The surface of the N-acetyltransferase GCN5 covered by this nanobody centered on one helix, with small, nonpolar side chains along its middle and charged ones around them. The footprint also reached a second helix and neighboring loops and strands.

Target sequence: MSLPIRTARVEDAAAIHAIYAPSITHGVATFETELPGVDAMAGRILARLQHYPWLVWEEAGDVLAYAYAGRFRERAAYDWIAETSIYVRDDAQRRGIARRLYGVLLDVMREQGLTQAVGVITLPGTVSVAMHEAMGFTPAGVWRQSGYKLGQWWDVGVWQKELQPAANPPRPVTPFPRLAPAQRQTPLDHGDDALG

Starting nanobody: QVQLQESGGGLVQPGGSLRLSCAASGFNSKDDVMSWVRQAPGEGREWVSGIVIDTDFTDYADSVKGRFTIARDNVKNTLYLLMDSLKSDDTAVYYCAKYTIKLDGSDDDTRVSWGQGTQVTVSS

Computed backbone of the complex, before any changes:
């Protein structure tokens, strides 16, 4: 059986928005401080999908989690590294969703020809750090007291994973819409193995 | 300073067709999106369709897929919505929106500009 993972659609904007909203108002997983509207989220989904995967975990019409890749930096020299993000609805946590969804995301990124993935984690971020390290990310640095939110300064850490060896010269990255359908959702069962 | 002006709304019978236009002004960036959003009486806004300005990458709400076509004329900087097989459920004010989007990993930023809307009424 395949995992309940699919490419996001713009119609997922309301569900994605609802999962994201707590991070704006009383979390630090994002430093965004003003909640975008559902229509603004729809725009982000469409704009991101032209280049990068945005995946959702959906059970019986209910979106429980999402994950996506994004541009690391604007200059073309950075085209082969991408930042990843993952959010799981509070009532769907501790079911192995994050690891499985992230695993599929990383596989799609590898199919695109991306060579490095980075996660940016507000510290202490113990659960996120543990999940990233279980997925093979390693620490790449800490920016001390670099973000201000909820009345305090936060340390921000960077975790990095090599997706595949880089060619020299590198080949151009394949935009997500140009991947074959099978490449867009290669299921992997990382969640069952993550505890071992 | 984005300015948006919709036109082409009106009264049509079920099964009919309309073409909406949205004239846009202002500067375009590579990740900018334009979309059609509608609002039926007594309801919230519903995203209908969108297009990425630079690449023409598109998507549609399930409720309109196969019946509506979004298109853009780069030279005129004009967005269109071709609406076929109209149903009474499609009755709404249709807004053109432009999303100035910066995608930066987890640091997305979005500014939205709205048109004034054009009424579409599907009634026998």
């Amino acid at each position: 059986m395949s995992l309940p993972i699919r490419t996001a659609r713009v119609e997922d904007a309301a569900a994605i928005h609802a999962i994201y909203a707590p991070s704006i108002t009383h979390g630090v997983a994002t430093f965004e401080t003003e909640l975008p509207g559902v229509d603004a989220m729809a725009g982000r989904i469409l704009a991101r999908l032209q280049h990068y995967p945005w995946l959702v975990w959906e059970e019986a019409g209910d979106v429980l989690a999402y994950a996506y890749a994004g541009r690391f930096r604007e200059r073309a020299a950075y085209d082969w590294i991408a930042e990843t993000s993952i959010y799981v609805r509070d009532d769907a946590q501790r079911r192995g969703i994050a690891r499985r969804l992230y695993g599929v995301l990383l596989d799609v990124m590898r199919e695109q020809g991306l060579t490095q993935a980075v996660g940016v984690i507000t510290l202490p971020g113990t659960v996120s750090v543990a999940m990233h390290e279980a997925m093979g990310f390693t620490p790449a640095g800490v920016w001390r007291q670099s973000g201000y939110k909820l009345g305090q300064w936060w340390d921000v850490g960077v975790w990095q994973k090599e997706l595949q060896p880089a060619a020299n010269p590198p080949r151009p990255v394949t935009p997500f819409p140009r991947l074959a359908p099978a490449q867009r959702q290669t299921p992997l069962d990382h969640g069952d193995d993550a505890l071992g | 300073q984005v300015q948006l002006q919709e036109s082409g709304g009106g009264l049509v019978q079920p099964g009919g067709s309309l073409r909406l236009s949205c004239a846009a002004s202002g500067f375009n960036s590579k990740d900018d999106v334009m979309s059609w959003v509608r609002q039926a009486p007594g309801e919230g806004r519903e995203w209908v369709s969108g297009i990425v300005i630079d690449t023409d990458f598109t998507d549609y709400a399930d409720s309109v897929k196969g019946r509506f076509t979004i298109a853009r004329d780069n030279v005129k900087n004009t967005l269109y919505l071709l609406m076929d097989s109209l149903k009474s459920d499609d009755t709404a004010v249709y807004y053109c929106a432009k999303y100035t989007i910066k995608l930066d990993g987890s640091d997305d930023d979005t500014r939205v500009s709205w048109g004034q809307g054009t009424q579409v009424t599907v009634s026998s």

The target's central helix, around D39 to H51, met all three of the binder's complementarity-determining regions (CDRs) and part of its framework. Residues are numbered sequentially along each chain, not by an antibody scheme. All structures and binding effects described here were computed, not measured. Each mutant was built on and compared with the best design so far, called the parent.

## Mutant 1: T55->G/Y99->R

In CDR2, T55 hydrogen-bonded to target Q50, while Y99 in CDR3 rested against target D39 and A40. With both mutations installed, the binder was predicted to be far inferior to the parent. It could not be placed reliably on the target, so the loss of those contacts was only a plausible explanation.

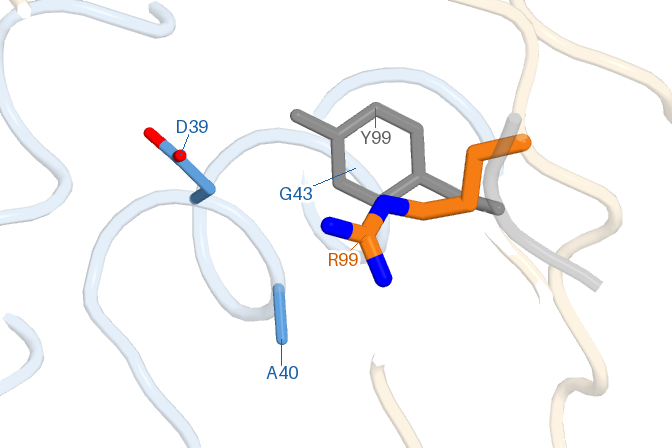
Y99->R near target D39, A40 and G43, with the old side chain gray, the new one orange and target residues blue. Only one of the repeated predictions is pictured each time, with dashes for its possible hydrogen bonds; the discussion ignores those that don't recur across predictions.

## Mutant 2: L103->F/T110->D

Within CDR3, L103 lay against target A47 and R48, and T110 touched target A40 and hydrogen-bonded to R44. Predicted binding was sharply down against the parent. No dependable model of the complex emerged to show whether the added bulk or the added charge was responsible.

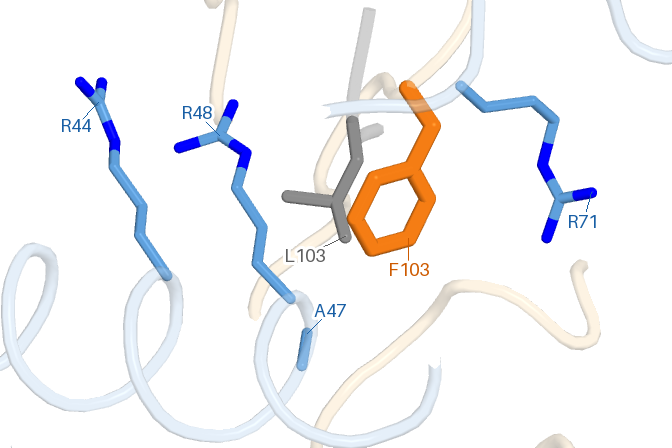
L103->F beside target R44, A47, R48 and R71.

## Mutant 3: V112->T

V112, late in CDR3, only grazed target D39 and A40. The mutation was a predicted gain for binding, and this mutant became the parent.

Threonine touched the same residues just as lightly. Elsewhere, binder V33 reached target G43 and binder D107 hydrogen-bonded to target T30, while binder D31 and F57 lost some contacts. A hydroxyl may have suited the acidic neighborhood better than a methyl, although no new bond at this position supported that idea.

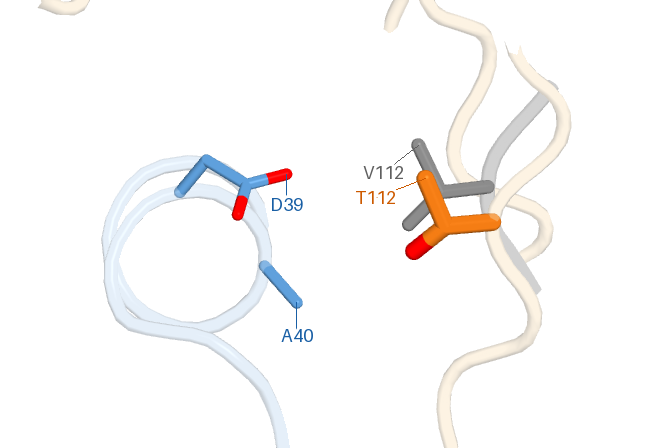
V112->T near target D39 and A40.

## Mutant 4: G50->V/T110->W

G50 in CDR2 had only faint contact with target L46, and binder T110 engaged target A40 and R44. Carrying these two larger residues, the nanobody was expected to be a much poorer binder. Its position on the target was uncertain, and neither mutation could be blamed separately.

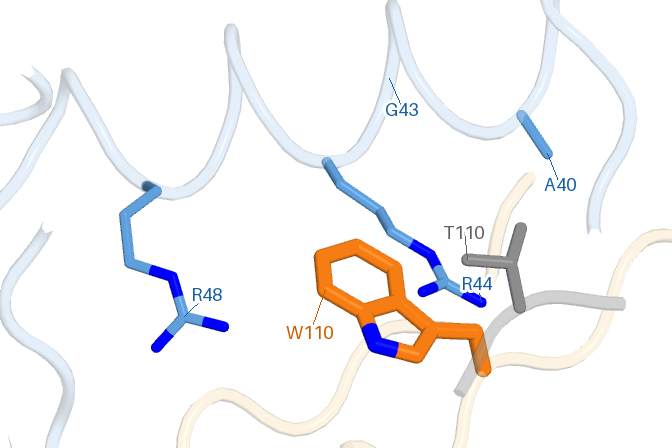
T110->W among target A40, G43, R44 and R48.

## Mutant 5: G50->A/F57->W

Both positions lay in CDR2, where G50 skimmed target L46 and F57 leaned on target L46 and Q50. Computed binding fell far below the parent's. Enlarging two residues that faced the same leucine may have crowded it, but there was no trustworthy structure to check.

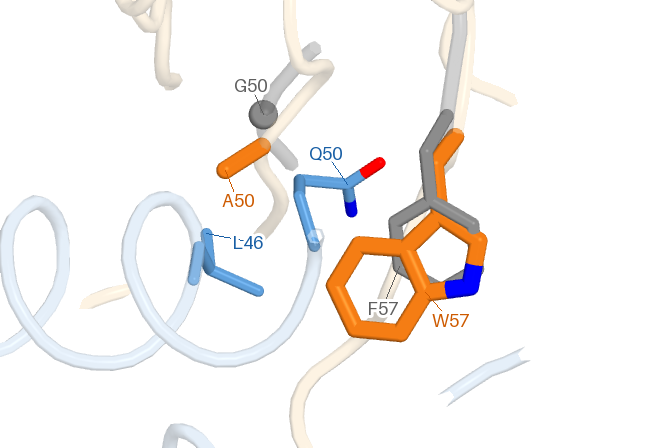
G50->A/F57->W beside target L46 and Q50.

## Mutant 6: V33->E

V33 in CDR1 covered target G43 and A47. This single mutation was a large predicted loss for binding, and no convincing bound arrangement was found. Glycine and alanine offer no side-chain partner for a charge, so glutamate probably faced the cost of shedding water with little in return.

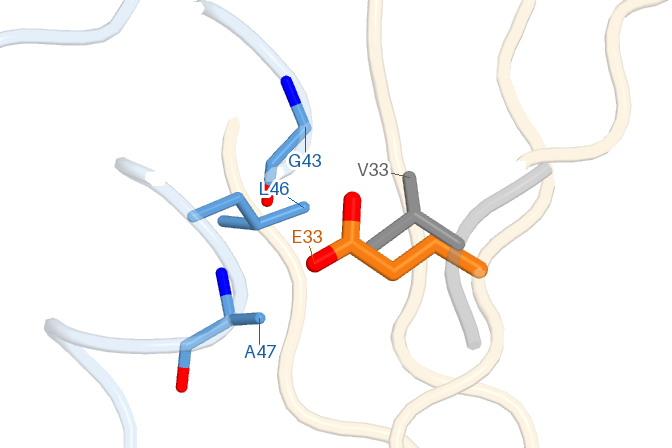
V33->E facing target G43, L46 and A47.

## Mutant 7: D104->G/D107->S

In CDR3, D104 brushed target R71, and D107 hydrogen-bonded to target T30 and the backbone of F31. With both replaced, the binder was predicted to be superior, and it became the parent.

G104 stayed in light contact with target R71 and S107 had no steady partner, but binder S106 now settled against target V120. Glycine's flexibility, or less negative charge in an acidic loop, may have helped CDR3 seat itself.

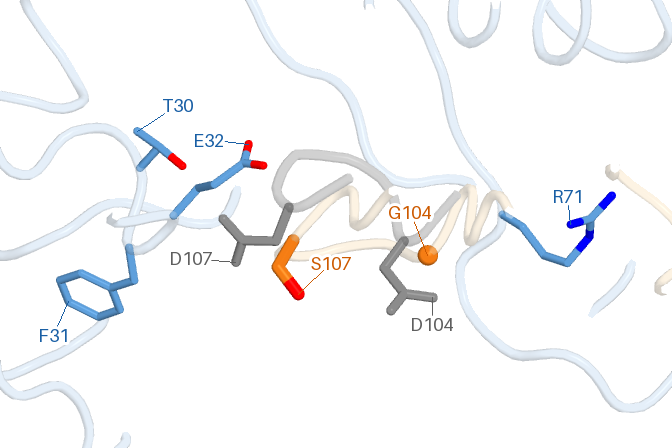
D104->G/D107->S with target T30, F31, E32 and R71.

## Mutant 8: D31->T/T110->A

In this parent, D31 of CDR1 formed a salt bridge with target R71, and binder T110 hydrogen-bonded to target R44. Predicted binding dropped steeply. T31 found no lasting contact and A110 scarcely reached target R44. Removing polar partners from both arginines was the likely cost, though each mutation's share was unknown.

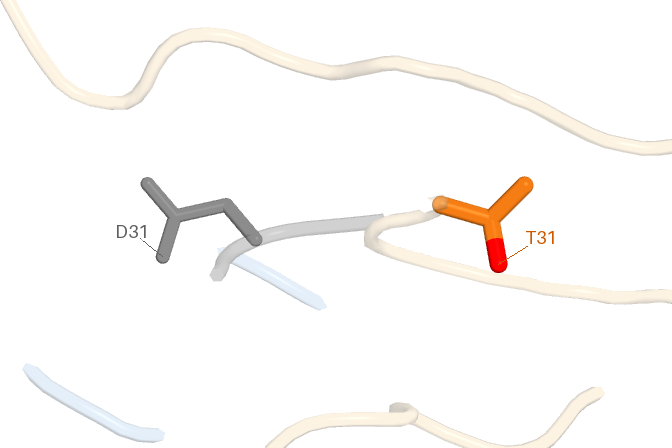
D31->T, with the old binder laid onto the new pose and no target residue close enough to draw.

## Mutant 9: D108->S/D109->A

D108 in CDR3 made salt bridges with target R44 and R48 and a hydrogen bond with target Y68. Its neighbor D109 hardly touched R44. The pair of mutations was about binding-neutral in the prediction, and the parent was kept.

Both new residues only skirted target E32 and R44. Fresh contacts elsewhere, from binder D54 and L103 to target H51 and from binder D59 to target L46, may have offset the missing salt bridges.

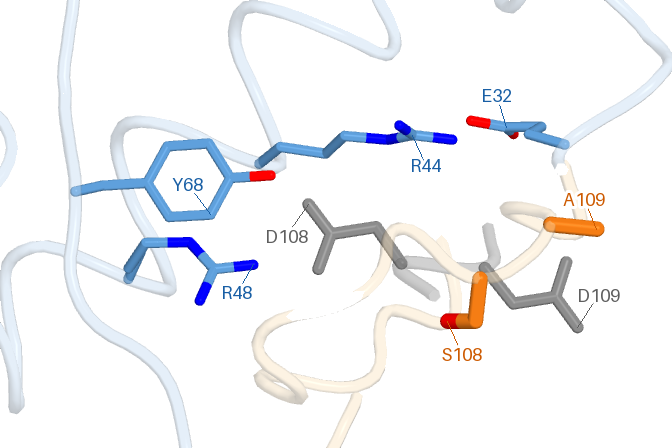
D108->S/D109->A near target E32, R44, R48 and Y68.

## Mutant 10: K30->R/S107->D

K30 in CDR1 formed a salt bridge with target E74, close to the like charge of target R71. Binder S107 had no stable contact. With these mutations installed, the nanobody was modelled as a better binder and became the parent, with position 107 back to its starting aspartate.

R30 kept the salt bridge and also lay against target R71, as the flat ends of arginines can despite their shared charge. D107 sat near the similarly charged target E83, and the backbone of binder G104 gained a hydrogen bond to target R48. The arginine looked the likelier contributor, but it was not tested alone.

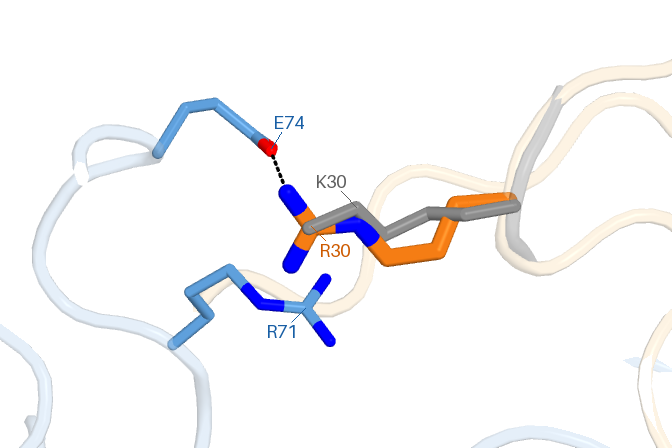
K30->R beside target R71 and E74.

## Mutant 11: I101->E

I101 in CDR3 sat over target G43 and A47. Glutamate there sent predicted binding far down from the parent's. It made only glancing contact with target A40, G43 and R44, and binder L103 lost its backbone hydrogen bond to target R71. Even with an arginine nearby, this patch appeared to need nonpolar cover, echoing V33->E.

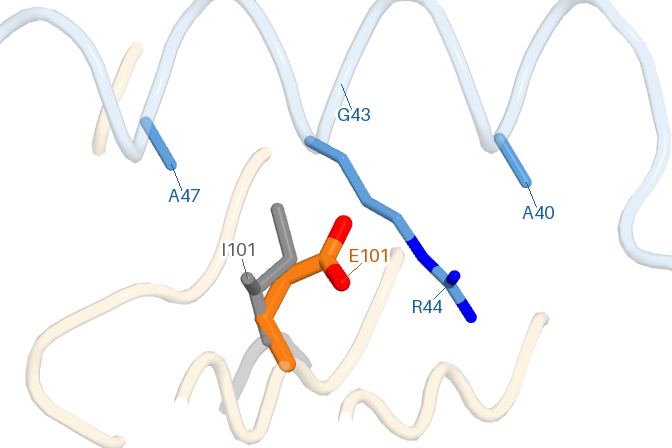
I101->E over target A40, G43, R44 and A47.

## Mutant 12: R30->H/T55->S

Binder R30 engaged target R71 and E74, and binder T55 hydrogen-bonded to target Q50. Together the mutations were a heavy predicted loss for binding. S55 preserved the hydrogen bond, whereas H30 hardly reached either of the arginine's partners. That pointed toward the shorter, mostly uncharged histidine, without clearing the serine.

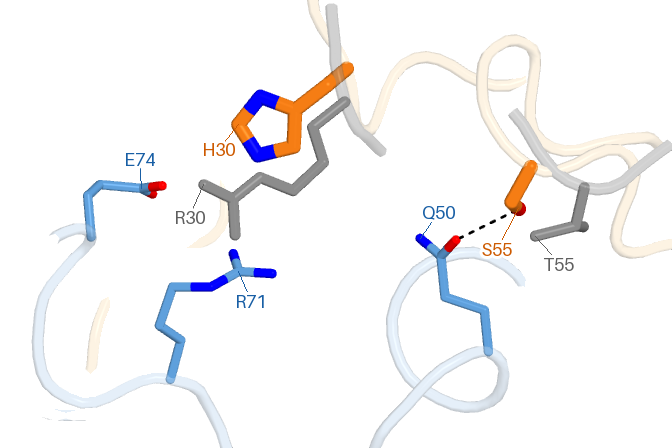
R30->H/T55->S with target Q50, R71 and E74.

## Mutant 13: I101->V/T110->D

Binder I101 covered target G43 and A47, while binder T110 hydrogen-bonded to target R44. With both changed, the binder was predicted to be much inferior.

V101 held on to A47 alone. D110 gained a salt bridge with R44, but hydrogen bonds from binder G104 to target R48 and from binder S106 to target E83 disappeared. The new charge pair apparently could not make up for a poorer fit along CDR3.

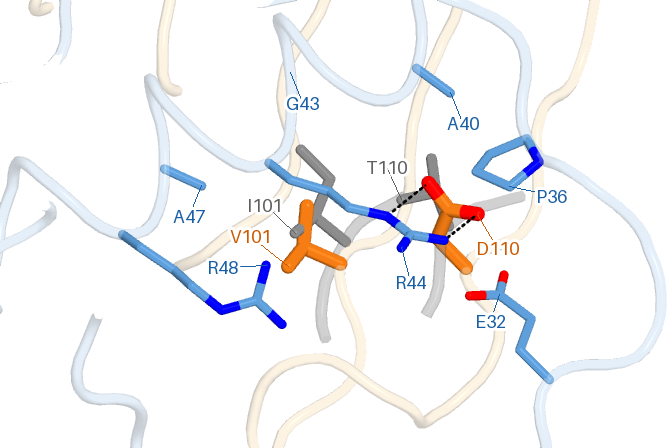
I101->V/T110->D among target A40, G43, R44, A47 and R48.

## Mutant 14: S106->V/T110->Y

Binder S106 hydrogen-bonded to target E83 through both backbone and side chain and touched target V120. Binder T110 held target R44. Computed binding was far down relative to the parent.

V106 nestled against target V120 and W143 but lost the bonds to E83, while Y110 lay along target R44 and hydrogen-bonded to R48. Giving up the polar anchor may have outweighed these additions, though the tyrosine's bulk could also have mattered.

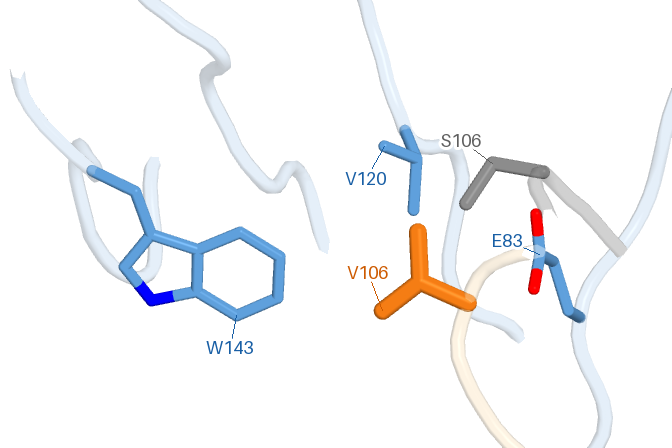
S106->V near target E83, V120 and W143, with the old binder laid onto the new pose.

## Mutant 15: Y99->F/L103->R

Binder Y99 rested on target D39 and A40, hydrogen-bonding to the former. Binder L103 contacted target A47 and R48 and bonded backbone to backbone with target R71. The combination was a large loss for predicted binding.

F99 kept the ring contacts without the hydrogen bond. R103 reached target E83 for a salt bridge, but gave up the leucine's nonpolar contacts and brought positive charge close to target R48. Either trade could have hurt.

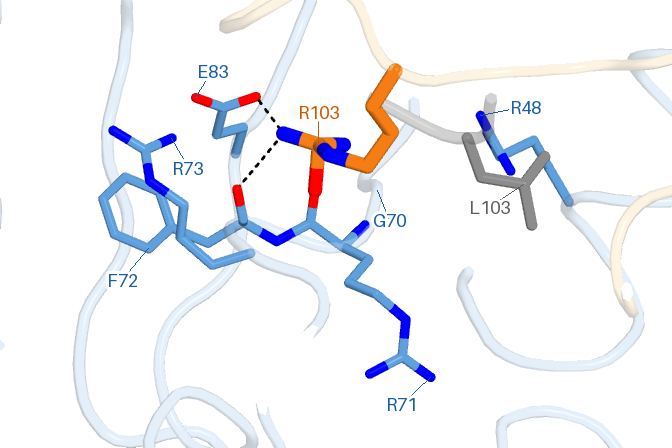
L103->R near target R48, R71 and E83, with the old binder laid onto the new pose.

## Mutant 16: G50->W/D109->Y

Binder G50 lay just within reach of target L46, and binder D109 sat near the like charge of target E32. With the two aromatic residues installed, the binder was expected to be inferior, though by less than in the other losses.

W50 pressed against target V10 and L46, so a large residue could be accommodated there. Y109 only grazed target R44, and binder W114 lost contact with target D39. These contacts did not clearly explain the decline.

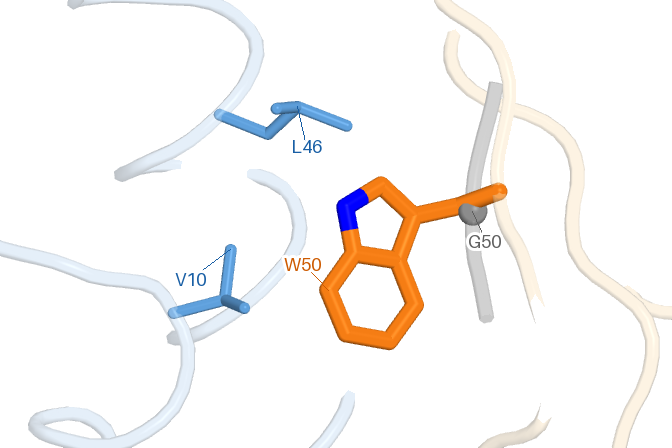
G50->W beside target V10 and L46.

## Mutant 17: D108->W/T110->Q

Binder D108 paired with target R44 and R48, and binder T110 hydrogen-bonded to R44. Predicted binding ended far below the parent's.

W108 spread across target R44, R48, W54 and Y68, and Q110 kept a hydrogen bond to R44. However, the aspartate's salt bridges were gone, as were hydrogen bonds from binder D31 and T55 to target H51 and Q50. Since serine at 108 had been tolerated alongside D109->A, added bulk shifting the binder seemed a better explanation than lost charge alone.

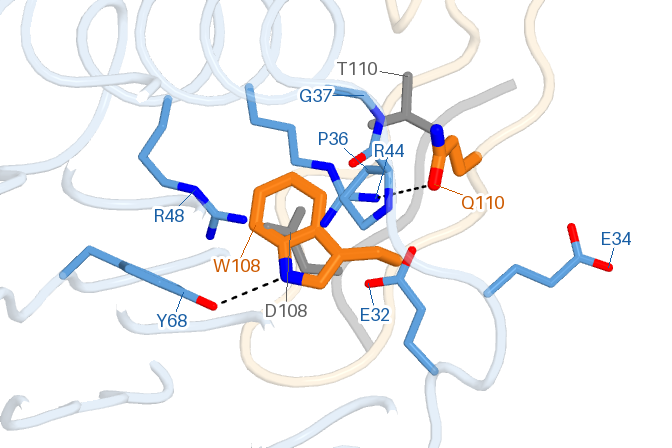
D108->W/T110->Q near target E32, R44, R48 and Y68.

## The resulting design and its interface

Mutant 10 ranked highest in the series and was predicted to bind far better than the start. It carried K30->R/D104->G/V112->T, and its interface was modelled with confidence.

Final nanobody: QVQLQESGGGLVQPGGSLRLSCAASGFNSRDDVMSWVRQAPGEGREWVSGIVIDTDFTDYADSVKGRFTIARDNVKNTLYLLMDSLKSDDTAVYYCAKYTIKLGGSDDDTRTSWGQGTQVTVSS

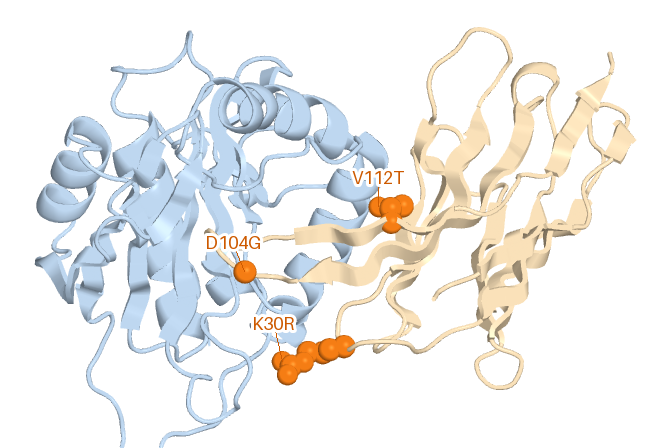
The whole final complex, with the target pale blue, the binder pale orange and side chains that differ from the start as orange spheres.

The predictions most clearly favored nonpolar cover around target G43 and A47, supplied by binder V33 and I101, with L103 alongside. Nearby, binder V52 and F57 covered target L46 and Q50, and the aromatic binder residues W47, Y99 and W114 gathered around target D39.

Around that core, they favored a long positive side chain at binder position 30 for target E74, and an aspartate at binder 31 for target R71. Small hydroxyl-bearing residues at binder 55, 106 and 110 suited target Q50, E83 and R44, respectively. These preferences, like that for glycine at binder 104, rested on paired mutations, whereas threonine at binder 112 helped by itself. The salt bridges of binder D108 appeared more replaceable.

The predictions argued most directly against acidic residues at binder 33 and 101. They also discouraged replacing binder T110, since every mutant that did so fared far worse, although each carried a second mutation. Overall, they favored preserving the close fit along the target helix over adding bulk or a salt bridge at its expense.